Engineer: The target is a stress-response A/B barrel domain-containing protein from leotiomyceta: MGLIHILFFKFGASAPSDIVADICQRLVSLQEKCVSPNTGKPYIKSFKGGKDNSPEGKQGGFTHAFVCEFENDADRYYYLNRDPAHLAFVDSLSTAPPGLIEDLKVLDFAPGIF

The starting antibody Fv, numbered sequentially along each chain, is: VH: QVQLQESGPGLVKPSETLSLTCTVSGFLIRLSLWHWVRQAPGKGLEWLGVIEISGSTVYNTPFTSRLTISVDTSKNQFSLKLSSVTAADTAVYYCARISAELGLHWGQGTLVTVSS VL: EIVLTQSPDFQSVTPKEKVTITCRASQSVEKDLHWYQQKPDQSPKLLIKHGSESGSGIPSRFSGSGSGTDFTLTINSLEAEDAATYYCQQDDSYPFTFGQGTKLEIK

Computed backbone of the complex, before any changes:
Amino acid sequence: MGLIHILFFKFGASAPSDIVADICQRLVSLQEKCVSPNTGKPYIKSFKGGKDNSPEGKQGGFTHAFVCEFENDADRYYYLNRDPAHLAFVDSLSTAPPGLIEDLKVLDFAPGIF
Amino acid sequence: QVQLQESGPGLVKPSETLSLTCTVSGFLIRLSLWHWVRQAPGKGLEWLGVIEISGSTVYNTPFTSRLTISVDTSKNQFSLKLSSVTAADTAVYYCARISAELGLHWGQGTLVTVSS
Amino acid sequence: EIVLTQSPDFQSVTPKEKVTITCRASQSVEKDLHWYQQKPDQSPKLLIKHGSESGSGIPSRFSGSGSGTDFTLTINSLEAEDAATYYCQQDDSYPFTFGQGTKLEIK
């Protein structure tokens, strides 16, 4: 059963745009860098993201969104718990300047399950 | 550079709720998954559960009815509540995370004694 | 759940000897097995990750091998400071589980 993993980032108003772009580019690059230990091939089905451009004014201060798709629970488990490319990306955020990332929200769902 | 520190009462009465907090320094708590593990005196290690970035939790089977793990992002802390404790719940409690180095990376632990 | 069984439970050893500790999983955990050292009144310390990879700052006398269900921690030329309890742990699936521990003492 396919799984959708959604991230919302709230980058600080004073965050340098080149640093924000670098973080976002490194995040979407995980689609290629996260590989299965069994096949050696990428297992993330899609990874898309961008800066908010919604005209509705309901983004609640969030600045960027990312949508990641996994084939199944096992791939998401590996991504979250064991994938070294993903874990290294997460660890790299600990060296970010204070206030760069103000908030993060995550929502996961299986399409069609309400 | 990420530091984990457990805190809470060292003594809890039987049938009451054990409540502990792990304070995370040098890292935003929303960016990772956070675990609790315990060790009864003279015994082995027992995994209790994890809270995921989404706020979803997974608890070890014996604890599903008694355990609550939660996050307070304003304080950069996550917590454990274990209800209806008995002497069997006396243990050192550890918070932990998995980093890019893999495997669990542990706090210092805090002893909780369940005694009347 | 995946049960991890260590052997031996306890061993008294002479310095400079080679020590072998085994961990057997009730089903395959592939390479998702880690070894920890725990000294009295301390939290566990990661020694070996992913079956055979050394943890950060770990002396070369510690090594690990195995995959699937059978894993080995080896200490070549034991030192007095290696007196501790050793645990294997799997994170192949939830719940994470630990072996019962192996206590090493120095003669």

Analyst: Every structure and effect on binding here is a computational prediction, not a measurement.

Engineer: Round one makes heavy-chain F27->M in CDR-H1 and light-chain Y94->N in CDR-L3. The phenylalanine rests against target V90 and S94, while the tyrosine lies against target Y77 and hydrogen-bonds to N81. What's the verdict?

Analyst: Unfavourable, with weaker predicted binding, so the starting design stays. Methionine keeps the same partners, and asparagine still meets Y77 but loses the N81 bond. That loss may be the cost, though the two replacements aren't separated.

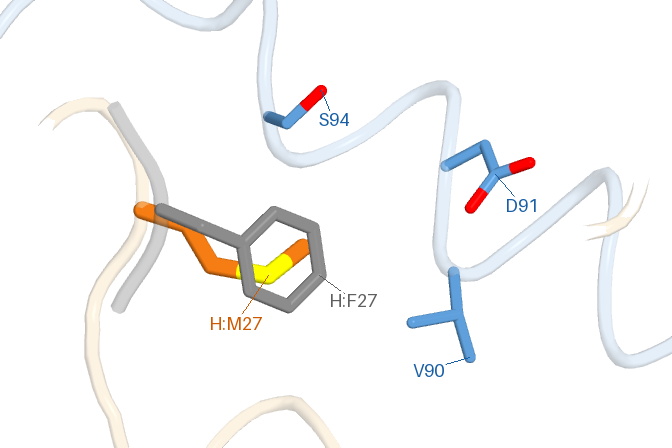
Heavy-chain F27->M beside target V90, D91 and S94, with the old side chain gray, the new one orange and target residues blue. These views use one predicted model apiece and draw its polar contacts as dashes; the text counts only contacts that most of the models share.

Engineer: Round two makes heavy-chain R30->E, I53->L and I98->N, one in each CDR. R30 forms a salt bridge with target D103, contacts L104 and bonds to its backbone, and sits near the like-charged K105. I53 touches target V106, and I98 target L87. Does binding go down?

Analyst: Yes, it is predicted to fall sharply, and all three are dropped. No reliable pose emerges, so the new contacts are unknown. An acid facing D103, or a polar group against L87, could plausibly be responsible.

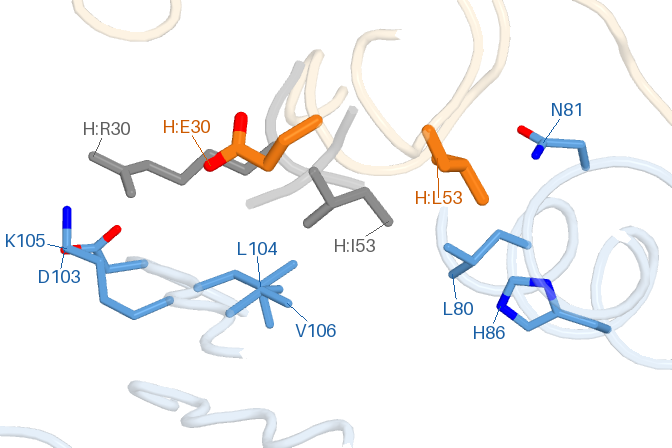
Heavy-chain R30->E and I53->L with target L80, N81, H86 and D103 through V106.

Engineer: Round three is light-chain Y94->L alone, replacing the tyrosine that meets target Y77 and N81. What is expected relative to the best design so far?

Analyst: Binding is likely impaired, so tyrosine stays. Leucine keeps the Y77 contact but cannot hydrogen-bond to N81, and heavy-chain A100 loses touch with target A88. As with asparagine, touching Y77 seems insufficient without tyrosine's far-reaching hydroxyl.

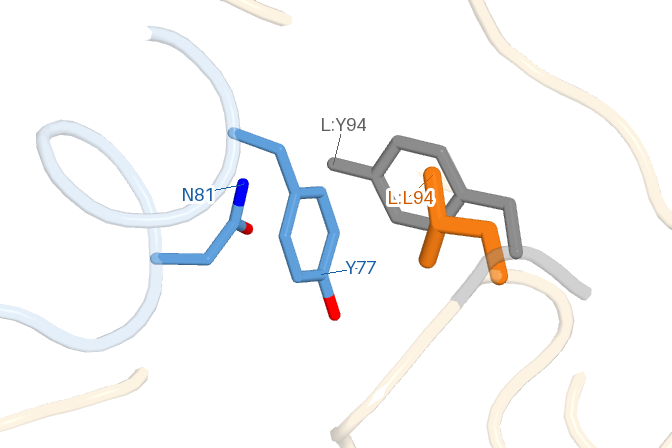
Light-chain Y94->L with target Y77 and N81.

Engineer: Round four makes light-chain D32->N in CDR-L1 and F96->W in CDR-L3. D32 lies against target R82 in a salt bridge, and F96 only grazes target Y77 and N81. Does this make a weaker binder?

Analyst: No, a stronger one by prediction, and both replacements are carried forward. Asparagine stays against R82 with a hydrogen bond, while tryptophan hydrogen-bonds to Y77 and presses against N81. The larger ring and its NH donor may fill underused space, but either replacement could supply the gain.

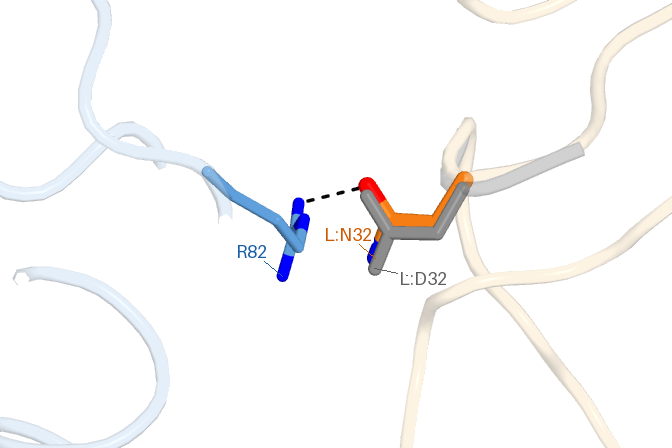
Light-chain D32->N with target R82.

Engineer: Round five pairs heavy-chain R97->N in CDR-H3 with light-chain Y94->D. The arginine forms a salt bridge with target D91, and the tyrosine holds target Y77 and N81. Is this expected to enhance or reduce affinity?

Analyst: It is expected to reduce it greatly, and neither is kept. The binder can't be placed with confidence. Giving up a salt bridge and an aromatic contact together probably removes too much support.

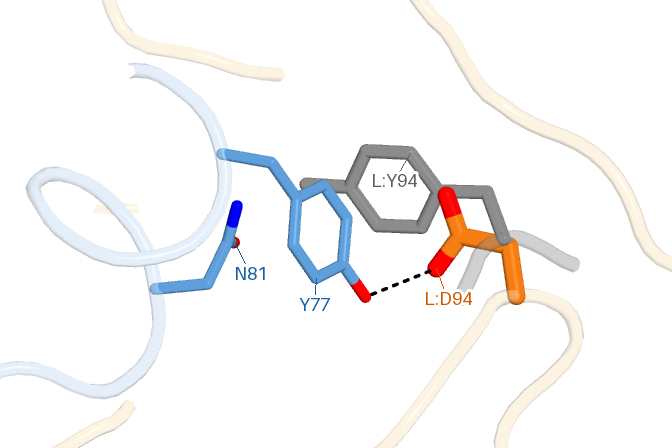
Light-chain Y94->D with target Y77 and N81.

Engineer: Round six is heavy-chain A100->E in CDR-H3. The alanine nestles against target L87 and A88, and its backbone hydrogen-bonds to target D91. What's the verdict?

Analyst: Neutral. Predicted binding is about unchanged, so alanine stays. Glutamate touches target P84 and L87 and keeps the backbone bond, and heavy-chain E101 adds its own backbone bond to target D91. Repulsion between the new acid and that aspartate may cancel any benefit.

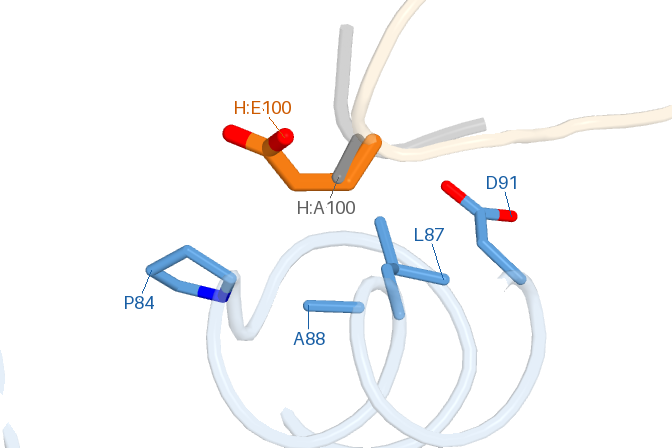
Heavy-chain A100->E with target P84, L87, A88 and D91.

Engineer: Round seven makes heavy-chain L33->V in CDR-H1 and S99->H in CDR-H3. The leucine contacts target L80, and the serine only brushes target L87 and D91. Does binding drop?

Analyst: Yes, it drops in the prediction, so both are set aside. Histidine settles against target D91, but valine hardly reaches target L80 and N81. The shorter valine may leave a gap, or histidine may fit poorly.

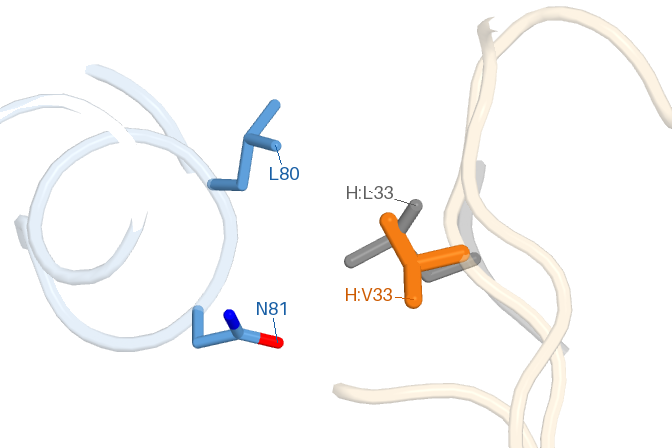
Heavy-chain L33->V with target L80 and N81.

Engineer: Round eight is heavy-chain S54->V in CDR-H2, where serine touches V106 on a target strand. Give the expected outcome against the best design so far.

Analyst: Binding is likely impaired, and serine remains. Valine touches V106 too, so the contacts don't explain the decline.

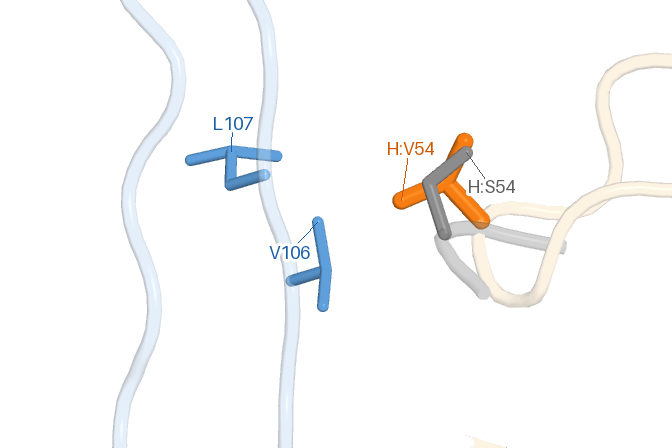
Heavy-chain S54->V with target V106 and L107.

Engineer: Round nine combines heavy-chain S54->Y with light-chain N32->T. The serine meets target V106, and the asparagine lies against target R82 and hydrogen-bonds to it. Is this a weaker binder?

Analyst: Yes, it is predicted to be far weaker, and neither is kept. Tyrosine contacts target K105 and V106 and bonds to the V106 backbone, while threonine touches R82 without a hydrogen bond. That missing bond, or the tyrosine's bulk, may outweigh the added contacts.

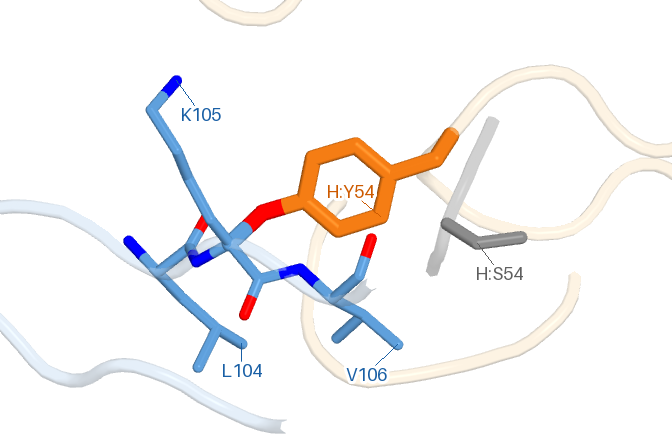
Heavy-chain S54->Y with target L104, K105 and V106.

Engineer: Round ten is heavy-chain R30->I. In the best design so far, the arginine lies along target D103 and L104, forming a salt bridge with D103. Should that enhance or reduce affinity?

Analyst: It is expected to enhance it, and I30 is carried forward. Isoleucine keeps both neighbours without the salt bridge, although heavy-chain L31 and L33 loosen from target L104 and L80, respectively. This stretch of strand seems to reward nonpolar contact more than charge pairing.

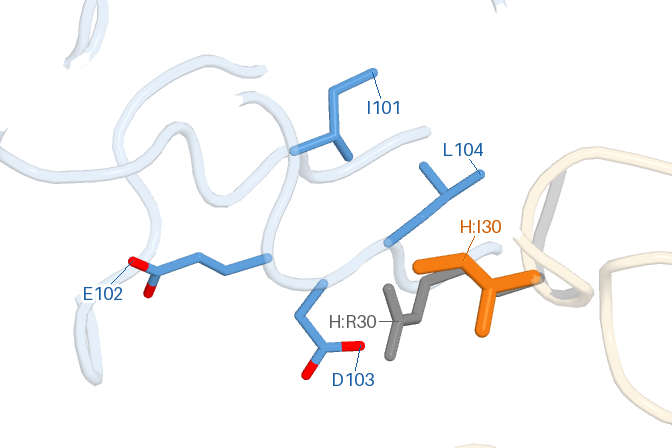
Heavy-chain R30->I with target I101, E102, D103 and L104.

Engineer: Round eleven is light-chain D91->N in CDR-L3. The aspartate leans on target R82, and its backbone hydrogen-bonds to target Y77 and R82. What's the verdict?

Analyst: Neutral, with much the same computed binding, so aspartate stays. Asparagine preserves all those contacts, probably because it is similar in shape and the bonds come from the backbone.

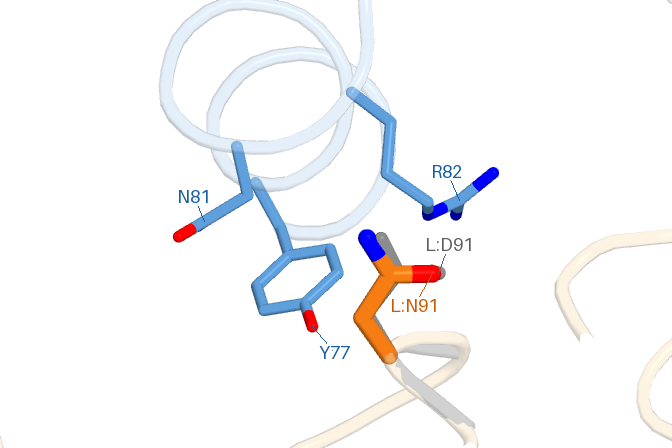
Light-chain D91->N with target Y77, N81 and R82.

Engineer: Round twelve makes heavy-chain I30->F and I98->V, plus light-chain N32->S. I30 touches target D103 and L104, I98 touches target L87, and N32 both contacts and hydrogen-bonds to target R82. Does binding go down?

Analyst: No, it is predicted to go up, and all three are carried forward. Phenylalanine spreads across target I101 through L104, valine keeps L87, and serine retains just the hydrogen bond to R82. Heavy-chain L31 regains target L104, and light-chain D91 trades its backbone bond to R82 for a salt bridge. The ring's broader coverage may help, but no replacement can be credited separately.

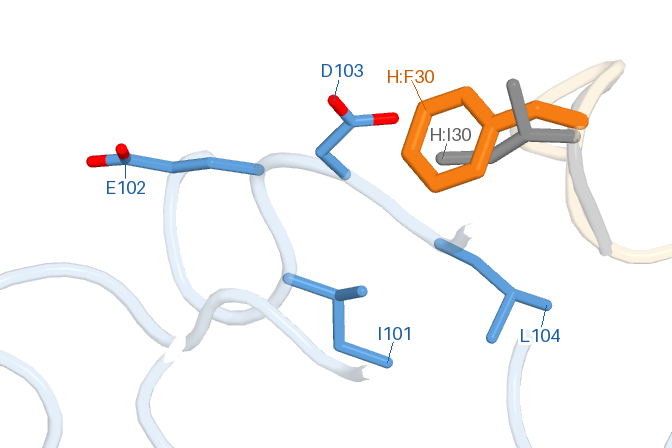
Heavy-chain I30->F with target I101, E102, D103 and L104.

Engineer: Round thirteen is light-chain S93->G in CDR-L3, where serine only skims target Y77. What is expected relative to the best design so far?

Analyst: Binding is likely comparable, and serine stays. Glycine's contact with Y77 is just as faint, suggesting this side chain contributes little.

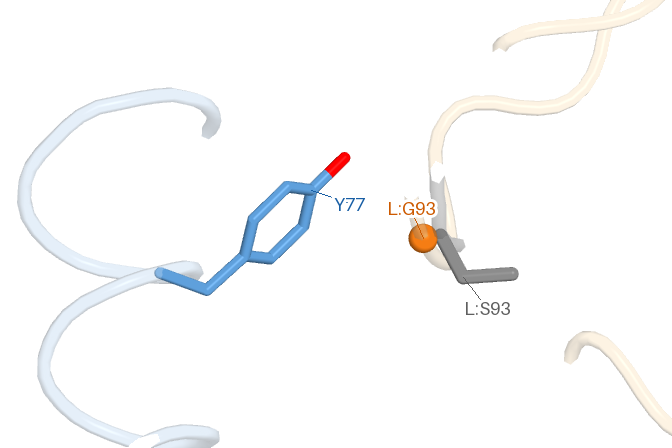
Light-chain S93->G with target Y77.

Engineer: Round fourteen makes heavy-chain L33->E, V98->S and A100->F. L33 now only grazes target L80 and N81, and V98 contacts target L87. A100 meets target L87 and A88, with a backbone bond to target D91. Is the binder weaker?

Analyst: Yes, much weaker by prediction, so none is kept. The pose is too uncertain to give contacts. Polar groups beside the target's leucines, or a large ring crowding its helix, are possible causes.

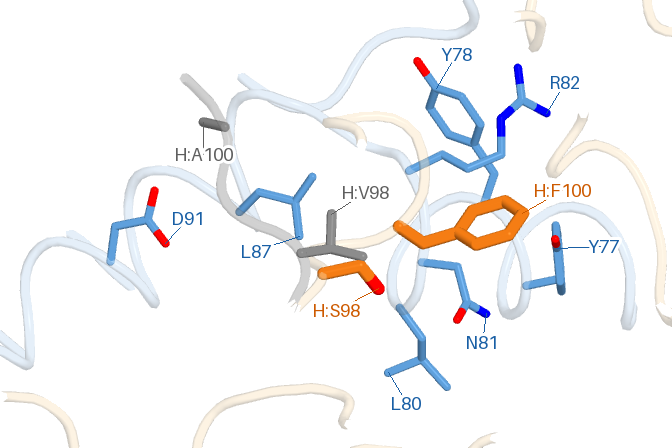
Heavy-chain A100->F and V98->S, laid onto the earlier design's pose, with target Y77, Y78, L80, N81, R82, L87 and D91.

Engineer: Round fifteen is light-chain E30->P in CDR-L1. The glutamate scarcely reaches N38 in a target loop. Is this expected to enhance or reduce affinity?

Analyst: It is expected to do neither, so glutamate stays. Proline makes no lasting target contact, and the position is probably too peripheral to matter much.

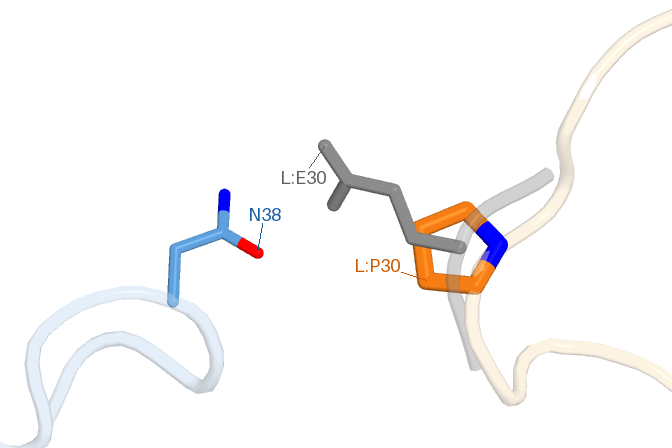
Light-chain E30->P with target N38.

Engineer: Which design is best overall?

Analyst: The one from round twelve, carrying heavy-chain R30->F and I98->V and light-chain D32->S and F96->W relative to the start. Its predicted binding is far better than the starting design's, and its interface is modelled with confidence: VH: QVQLQESGPGLVKPSETLSLTCTVSGFLIFLSLWHWVRQAPGKGLEWLGVIEISGSTVYNTPFTSRLTISVDTSKNQFSLKLSSVTAADTAVYYCARVSAELGLHWGQGTLVTVSS VL: EIVLTQSPDFQSVTPKEKVTITCRASQSVEKSLHWYQQKPDQSPKLLIKHGSESGSGIPSRFSGSGSGTDFTLTINSLEAEDAATYYCQQDDSYPWTFGQGTKLEIK

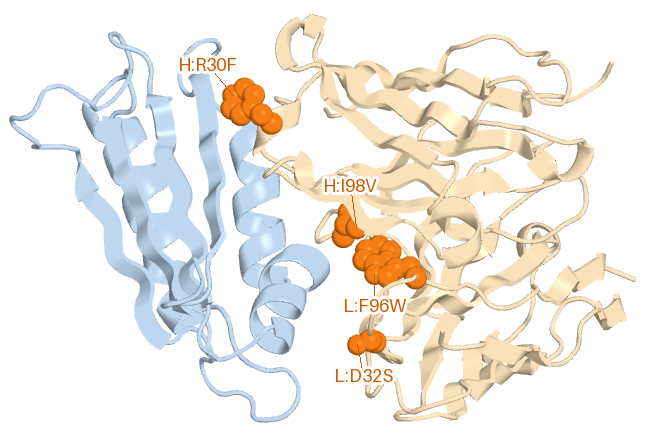
The whole final complex, with the target pale blue, the binder pale orange and side chains that differ from the start as orange spheres.

Engineer: What does this target want from a binder?

Analyst: Along target I101 to V106, the predictions favour nonpolar contact, with a hydrophobic residue such as phenylalanine at heavy-chain 30 alongside L28, L31 and I53, and a small serine at heavy-chain 54. Against the helical stretch from target L87 to S94, they favour keeping heavy-chain F27, a branched nonpolar residue at 98, and the R97 salt bridge to target D91. Heavy-chain 100 bonds through its backbone and accepts alanine or glutamate.

At target Y77 and N81, they favour aromatics that can hydrogen-bond, light-chain Y94 and W96. Around target R82, they favour serine or asparagine at light-chain 32, with light-chain D91 and D92 supplying salt bridges.

They argue against replacing light-chain Y94 or enlarging heavy-chain S54. Less certainly, because these replacements only appear in combinations, they also argue against threonine at light-chain 32 and, in the heavy chain, acids at 30 or 33, losing R97, polar residues at 98 and a bulky ring at 100.